Mutations in a minibinder against a Zn-ribbon OB-fold protein

The surface covered by the binder consists mostly of loops. It takes in the target's amino terminus, the start of a neighboring helix and a cysteine-containing stretch that mixes nonpolar and charged side chains. The target is a Zn-ribbon domain-containing OB-fold protein from Euryarchaeota, or possibly one domain of it, and the binder has 87 residues.

Target sequence: MITYNEFMKNLESGDFLVLKCKKCGTLNLPPKALCQECFDSELECIKIKNKGKILSYTTIHVPSTKFKDRAPYTSAIVELEGGIKITGIVLTDPEVGKKVRIETENGAIVFR

Starting binder sequence: DDYMLMSLLELLISLLKRAKKAKSKKSKARVASAHRKLAKALKEYLPGIDTSITDPLEFAIEVAKNIPNPDIRSKFISSLDDFLANN

A model of the two together, with the target as the first chain:
């Protein structure tokens, strides 16, 4: 069992931990009590590469009525091995298919 | 914690979609098995739910009534409404 906080802490250290279903082999993004594919509860913690590619992105523009600490940002869905998909903030110029590393910054998932 | 509950609620929406598509006796049996596993897991986080409910949609409504965090409850109800509108 990996909690959300444990997942984030390990990612800060460069370890992308996922849960492999012992029954069907599907990789599941923590936290999970049951496999997303077969609903089996026997899940094994494994490390995968913290690299993926951008599947889609959206750039959010914030009107000038906000303080300067809120800037335009780009949110993306990135696909890793095993079909794992994760959402985060893109810190590079976004492009569908672009290869990125998954990291953390200030408690948030970022893509470089 | 709340993230684990949200994960299980997402699986319940997935189960509803599978239940709607299940036509054969074999696929219906797989849905019933998945429902029992999910109900057992949800009972650990929502001890007041009635796990004897066998219809996935009726069970989802029962689950929604028992979510204590109003933000999680509202998000789940929105997901149920989206399912009903699109399936």

All structures and effects described here come from comparing computed models, and none is measured. Each mutant is made from the best design so far and judged against it. The starting design has no reliably predicted position on the target.

1. Binder Leu15, in the first helix, is changed to Glu, and the mutant scores below the starting design. Neither sequence can be placed on the target with confidence, so no contact explains the cost of trading a nonpolar side chain for a charged one. Leu15 stays.

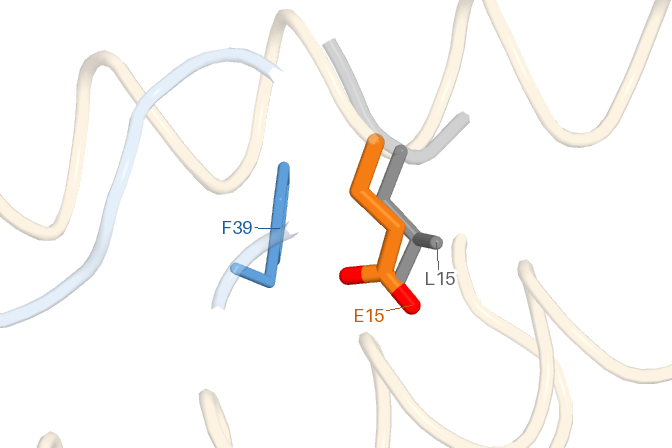
The Leu15 to Glu mutation near target Phe39, with the old side chain in gray, the new one in orange and target residues in blue. Throughout, dashed lines are the polar contacts of just the one model drawn; only those that persist from model to model count as bonds in the text.

2. Mutating binder Tyr3 to Ser, near the start of the first helix, is computed to be favorable. A well-defined complex now emerges, with Ser3 resting against target Pro31. A small side chain may let this end of the helix approach more closely than a bulky aromatic ring allows, although the earlier model is too uncertain to show a clash. This mutant becomes the best design so far.

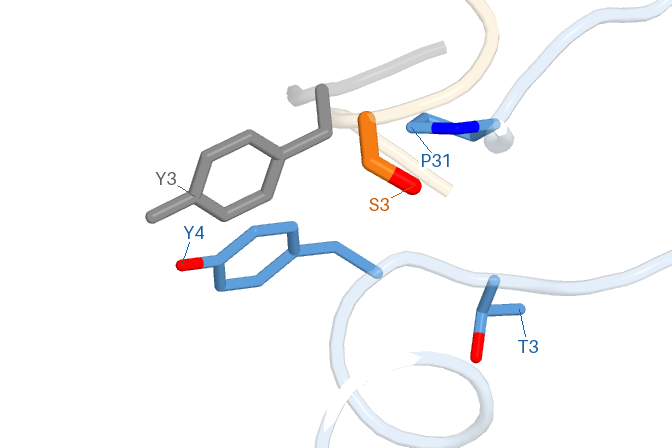
The Tyr3 to Ser mutation, with target Thr3, Tyr4 and Pro31.

3. Binder Leu8 to Met, combined with Leu38 to Ile, is strongly disfavored by the calculation. Leu8 in the first helix and Leu38 in the second both lie against target Leu34, and Leu38 also meets target Phe39. The mutant loses its defined placement even though both replacements are nonpolar and similar in size to leucine. This suggests that shape matters, but the loss cannot be assigned to either mutation, and both are dropped.

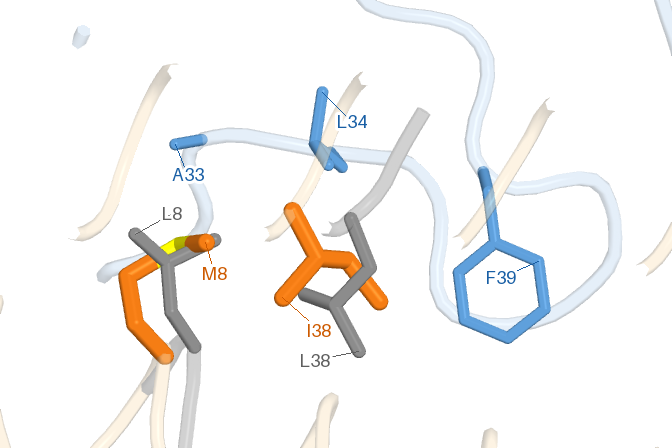
The Leu8 to Met and Leu38 to Ile mutations, with target Ala33, Leu34 and Phe39.

4. With binder Leu8 changed to Ala and Ala41 to Arg, the modelled interaction gets much weaker. Both original residues contact target Leu34, Ala41 doing so from the second helix, and the mutant has no dependable docking position. One mutation strips nonpolar surface from around that leucine, while the other brings a long, charged side chain beside it. Either could be responsible, and neither is kept.

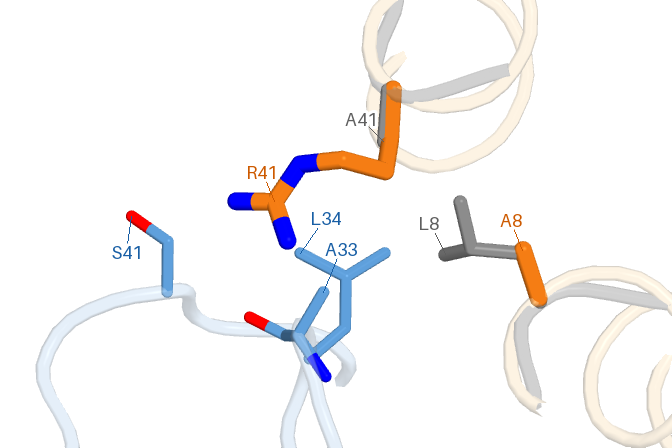
The Leu8 to Ala and Ala41 to Arg mutations, overlaid on the earlier design's pose, with target Ala33, Leu34 and Ser41.

5. Binder Leu38 to Gln, on its own, is predicted to be highly deleterious. The leucine spans target Leu34 and Phe39, whereas with glutamine the model cannot settle on an arrangement of the two proteins. An amide is costly to bury without hydrogen-bond partners, and these two hydrocarbon side chains offer none, which is a likely reason for the loss. Leu38 is retained.

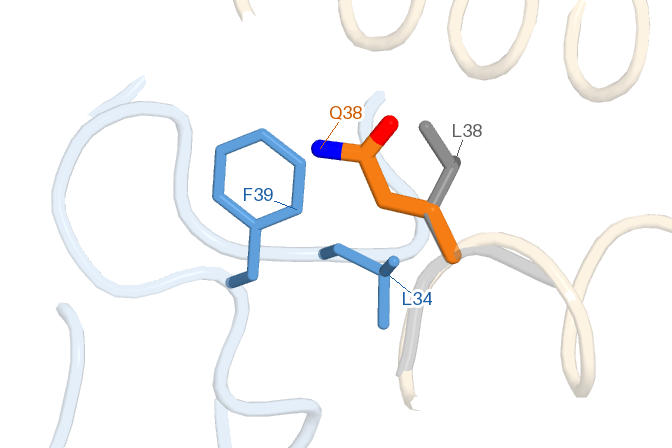
The Leu38 to Gln mutation, superimposed on the earlier design's pose, with target Leu34 and Phe39.

6. The mutant carrying binder Ser7 to Thr and Leu38 to Val scores far below the best design so far. Ser7, in the first helix, touches target Pro31 and forms a hydrogen bond to its backbone, while Leu38 covers target Leu34 and Phe39. After the change, the binder's position is uncertain. Threonine keeps the hydroxyl but adds a methyl group, valine shortens the reach of position 38, and both branch at the beta carbon, which helices tend to accommodate poorly. Their effects cannot be separated, and both are discarded.

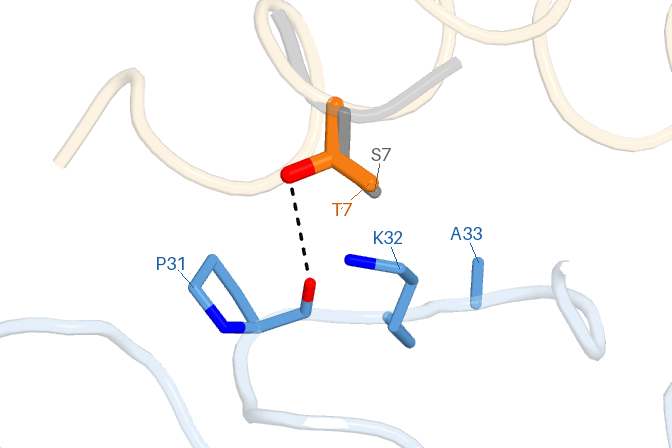
The Ser7 to Thr mutation, with target Pro31, Lys32 and Ala33.

7. Changing binder Leu8 to Lys is computed to be very unfavorable. The contact with target Leu34 gives way to a model with no trustworthy interface. Lysine has a hydrocarbon stem, but it is unbranched and ends in a charge that needs water or an acidic partner, so it is probably a poor cover for the target's leucine. Leu8 stays.

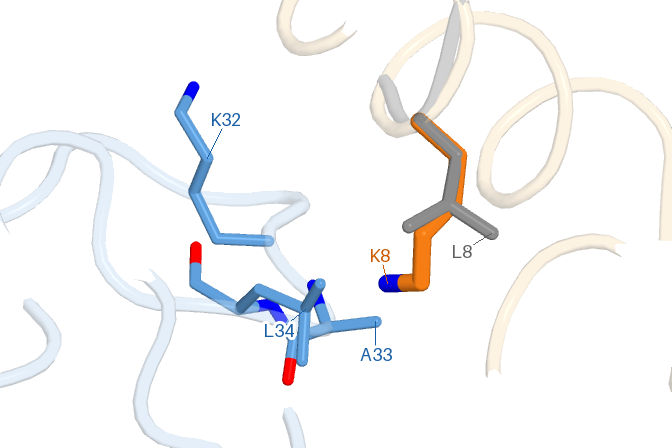
The Leu8 to Lys mutation, overlaid on the earlier design's pose, with target Lys32, Ala33 and Leu34.

8. Binder Leu8 to Phe is heavily disfavored by the calculation. The leucine sits against target Leu34, but the phenylalanine mutant cannot be docked with confidence. Because this mutation is made alone and preserves nonpolar character, hydrophobicity does not appear to be enough at position 8. A broad, rigid ring may not fit the space that leucine fills, and the mutation is set aside.

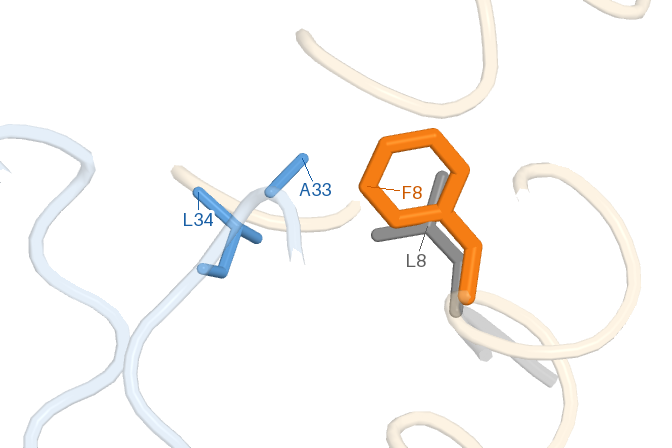
The Leu8 to Phe mutation, with target Ala33 and Leu34.

9. When binder Ser3 becomes Val, the modelled interaction weakens sharply. Serine lies against target Pro31, and with valine the placement is again unreliable, as it is with tyrosine. Both residues are bulkier than serine and lack its hydroxyl close to the main chain. The position therefore seems to call for small size, a short polar group or both, and Ser3 is kept.

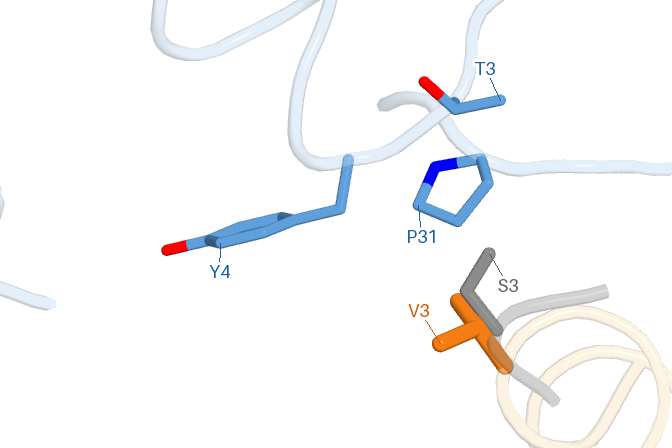
The Ser3 to Val mutation, with target Thr3, Tyr4 and Pro31.

10. Binder Met4 to Ile together with Ser14 to Asp, both in the first helix, is predicted to be highly beneficial. Met4 contacts target Met1, Pro31, Lys32 and Ala33, and Ile4 keeps these partners except that it exchanges Ala33 for Thr3. Ser14 has no consistent contact, and Asp14 only grazes target Gln36 and Phe39. Elsewhere, binder Asp1 gains a hydrogen bond to target Asn5, binder Ser3 meets target Tyr4, and binder Lys37 forms a salt bridge with target Asp40, while binder Ser7 loses its hydrogen bond to the backbone of target Pro31. Such scattered changes suggest that the binder settles a little differently, but neither mutation can take the credit alone. Both are carried into the new best design so far.

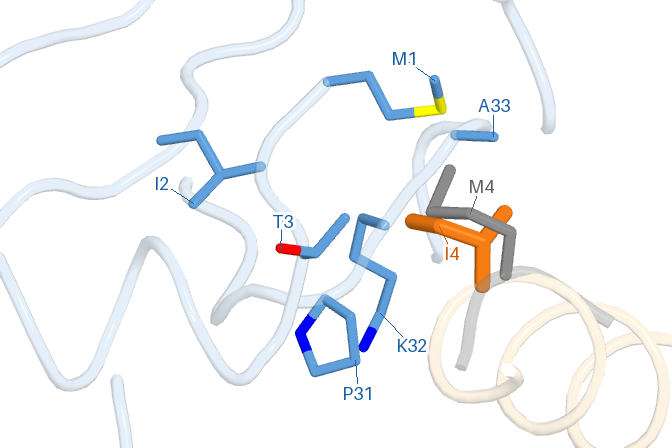
The Met4 to Ile mutation, with target Met1, Ile2, Thr3, Pro31, Lys32 and Ala33.

11. Replacing binder Leu38 with Thr gives a mutant that scores below the best design so far. The complex persists, but threonine only brushes target Leu34 and Phe39, where leucine makes full contact. Binder Asp1 now meets target Thr3 and binder Leu8 meets target Ala33, while binder Ile4 loses target Lys32. Together with the glutamine result, this suggests that position 38 needs a nonpolar side chain long enough to reach both of its partners. Leu38 remains.

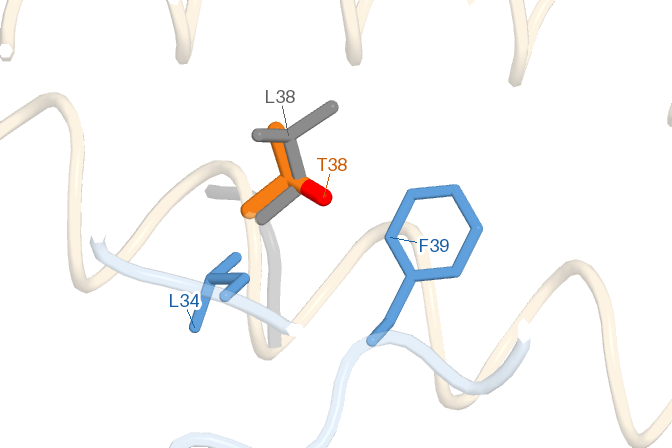
The Leu38 to Thr mutation, with target Leu34 and Phe39.

12. Binder Ala34 to Met, in the second helix, is favored by the calculation. Both residues contact target Phe39, so the gain involves no new partner. The longer, flexible methionine probably covers more of the aromatic ring than the methyl group of alanine can, and it is also well suited to a helix. The Met34 mutant becomes the best design so far.

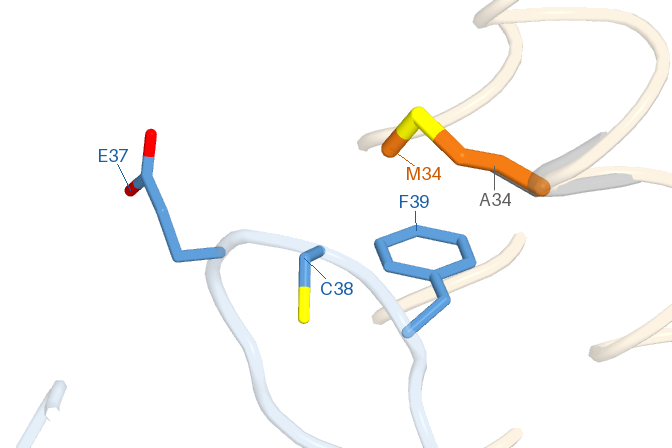
The Ala34 to Met mutation, with target Glu37, Cys38 and Phe39.

13. Pairing binder Arg18 to Leu with Lys37 to Met is computed to be strongly unfavorable. Arg18, in the first helix, donates hydrogen bonds to the backbone of target Gln36 and Glu37. Lys37, in the second, lies against target Phe39 and pairs with target Asp40, although it is also near the like charge of target Lys23. The replacements can make neither the hydrogen bonds nor the salt bridge, and the binder loses its defined position. Any relief of repulsion from target Lys23 seems insufficient, but the two mutations cannot be weighed separately. Both are rejected.

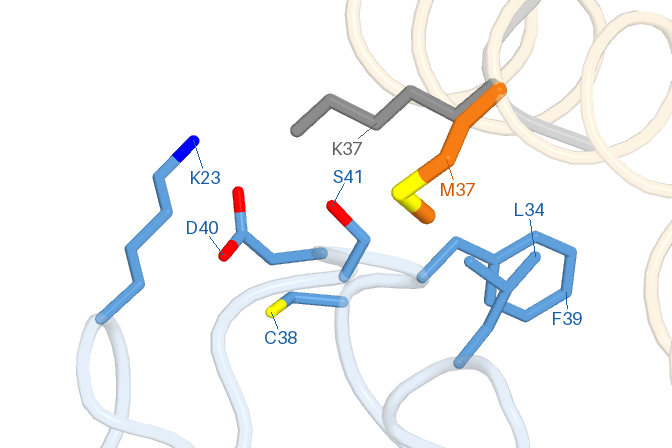
The Lys37 to Met mutation, superimposed on the earlier design's pose, with target Lys23, Leu34, Cys38, Phe39, Asp40 and Ser41.

14. Binder Leu8 to Asn makes the modelled interaction much weaker. A complex is still predicted, but the firm contact with target Leu34 is reduced to a light touch on that residue and target Ala33. Binder Ser7 regains its hydrogen bond to the backbone of target Pro31, and binder Met34 reaches target Cys38, without making up the loss. Asparagine resembles leucine in outline but is smaller and polar. Taken with lysine and phenylalanine, it suggests that both the shape and the hydrocarbon character of leucine matter, and Leu8 is kept.

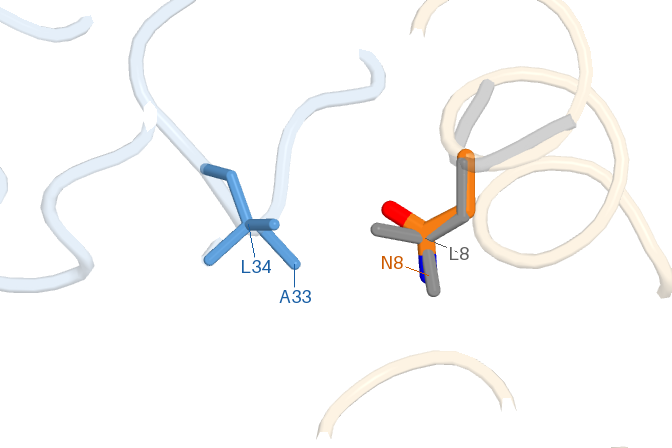
The Leu8 to Asn mutation, with target Ala33 and Leu34.

15. The combination of binder Leu15 to Ile and Met34 to Val scores far below the best design so far. Both positions contact target Phe39 before and after, but the salt bridge between binder Lys37 and target Asp40 disappears. The beta-branched replacements may fit less well around the ring or unsettle their helices. The contacts do not fully explain so large a drop or show which mutation causes it, and neither is adopted.

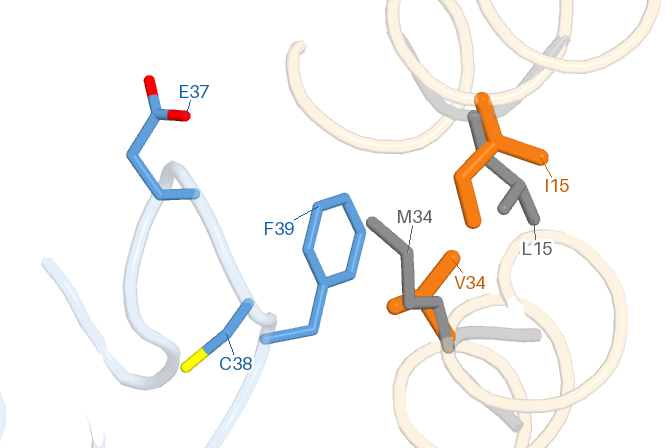
The Leu15 to Ile and Met34 to Val mutations, with target Glu37, Cys38 and Phe39.

16. Binder Leu8 to Ile with Ala41 to Leu is predicted to be severely deleterious. The original residues both touch target Leu34, and the mutant has no reliable placement. Isoleucine moves the branch point at position 8, while leucine adds bulk at position 41 and could crowd the target. Since position 41 has changed only alongside position 8, a need for alanine there is unproven. Both mutations are dropped.

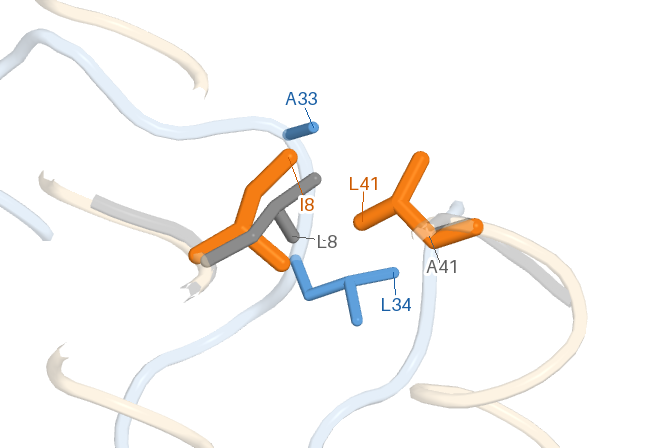
The Leu8 to Ile and Ala41 to Leu mutations, overlaid on the earlier design's pose, with target Ala33 and Leu34.

17. Binder Arg18 to Ala is strongly disfavored by the calculation. Alanine cannot reproduce the arginine's hydrogen bonds to the backbone of target Gln36 and Glu37, and the model no longer places the binder with confidence. This mutation isolates position 18 and suggests that its long, hydrogen-bonding side chain anchors the helix to the loop. Losing Arg18 could thus account for the result of mutant 13, which leaves the separate value of binder Lys37 open. Arg18 stays.

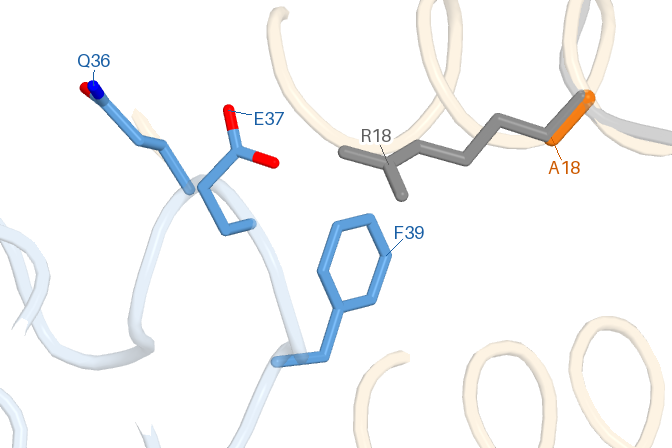
The Arg18 to Ala mutation, with target Gln36, Glu37 and Phe39.

The best design overall is mutant 12, which carries Tyr3 to Ser, Met4 to Ile, Ser14 to Asp and Ala34 to Met. It scores far above the starting design, and its interface is predicted with confidence.

Final binder sequence: DDSILMSLLELLIDLLKRAKKAKSKKSKARVASMHRKLAKALKEYLPGIDTSITDPLEFAIEVAKNIPNPDIRSKFISSLDDFLANN

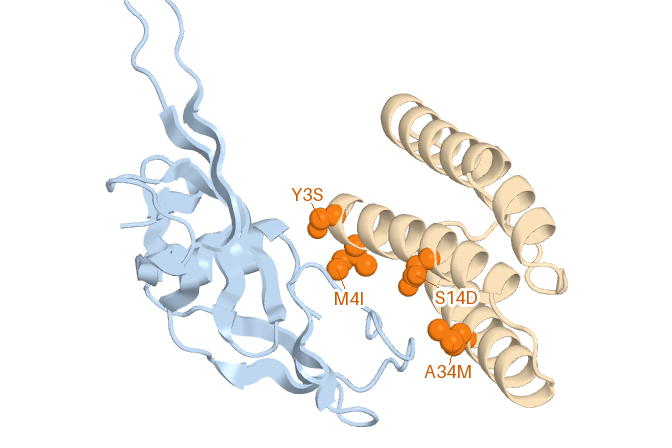
The whole final complex, with the target in pale blue, the binder in pale orange and the side chains that differ from the start as orange spheres.

The predictions favor two binder helices that fit nonpolar side chains closely around target Leu34 and Phe39. Binder Leu8 and Ala41 contact the former, Leu15 and Met34 contact the latter, and Leu11 and Leu38 span both, with Leu11 also touching target Gln36. Leucine is preferred to every alternative tried at positions 8 and 38, and methionine to alanine at position 34.

Near the target's amino terminus and Pro31, the models favor a small polar residue at binder position 3. In the final complex, Ser3 lies against target Tyr4 and Pro31 and forms a hydrogen bond to the backbone of Tyr4. Binder Ile4 and Ser7 also meet target Pro31, although Ile4 is supported only as a pair with Asp14. At the other end of the site, the calculation favors binder Arg18 bonded to the backbone of target Gln36 and Glu37. The salt bridge from binder Lys37 to target Asp40 is part of the favored interface but is not tested alone.

The changes predicted to be worth avoiding are polar or charged residues at binder positions 8 and 38, phenylalanine at 8, bulkier residues at 3 and removal of Arg18. Even exchanges among nonpolar residues around target Leu34 and Phe39 call for caution, since the paired mutations of that kind are all computed to be strongly unfavorable.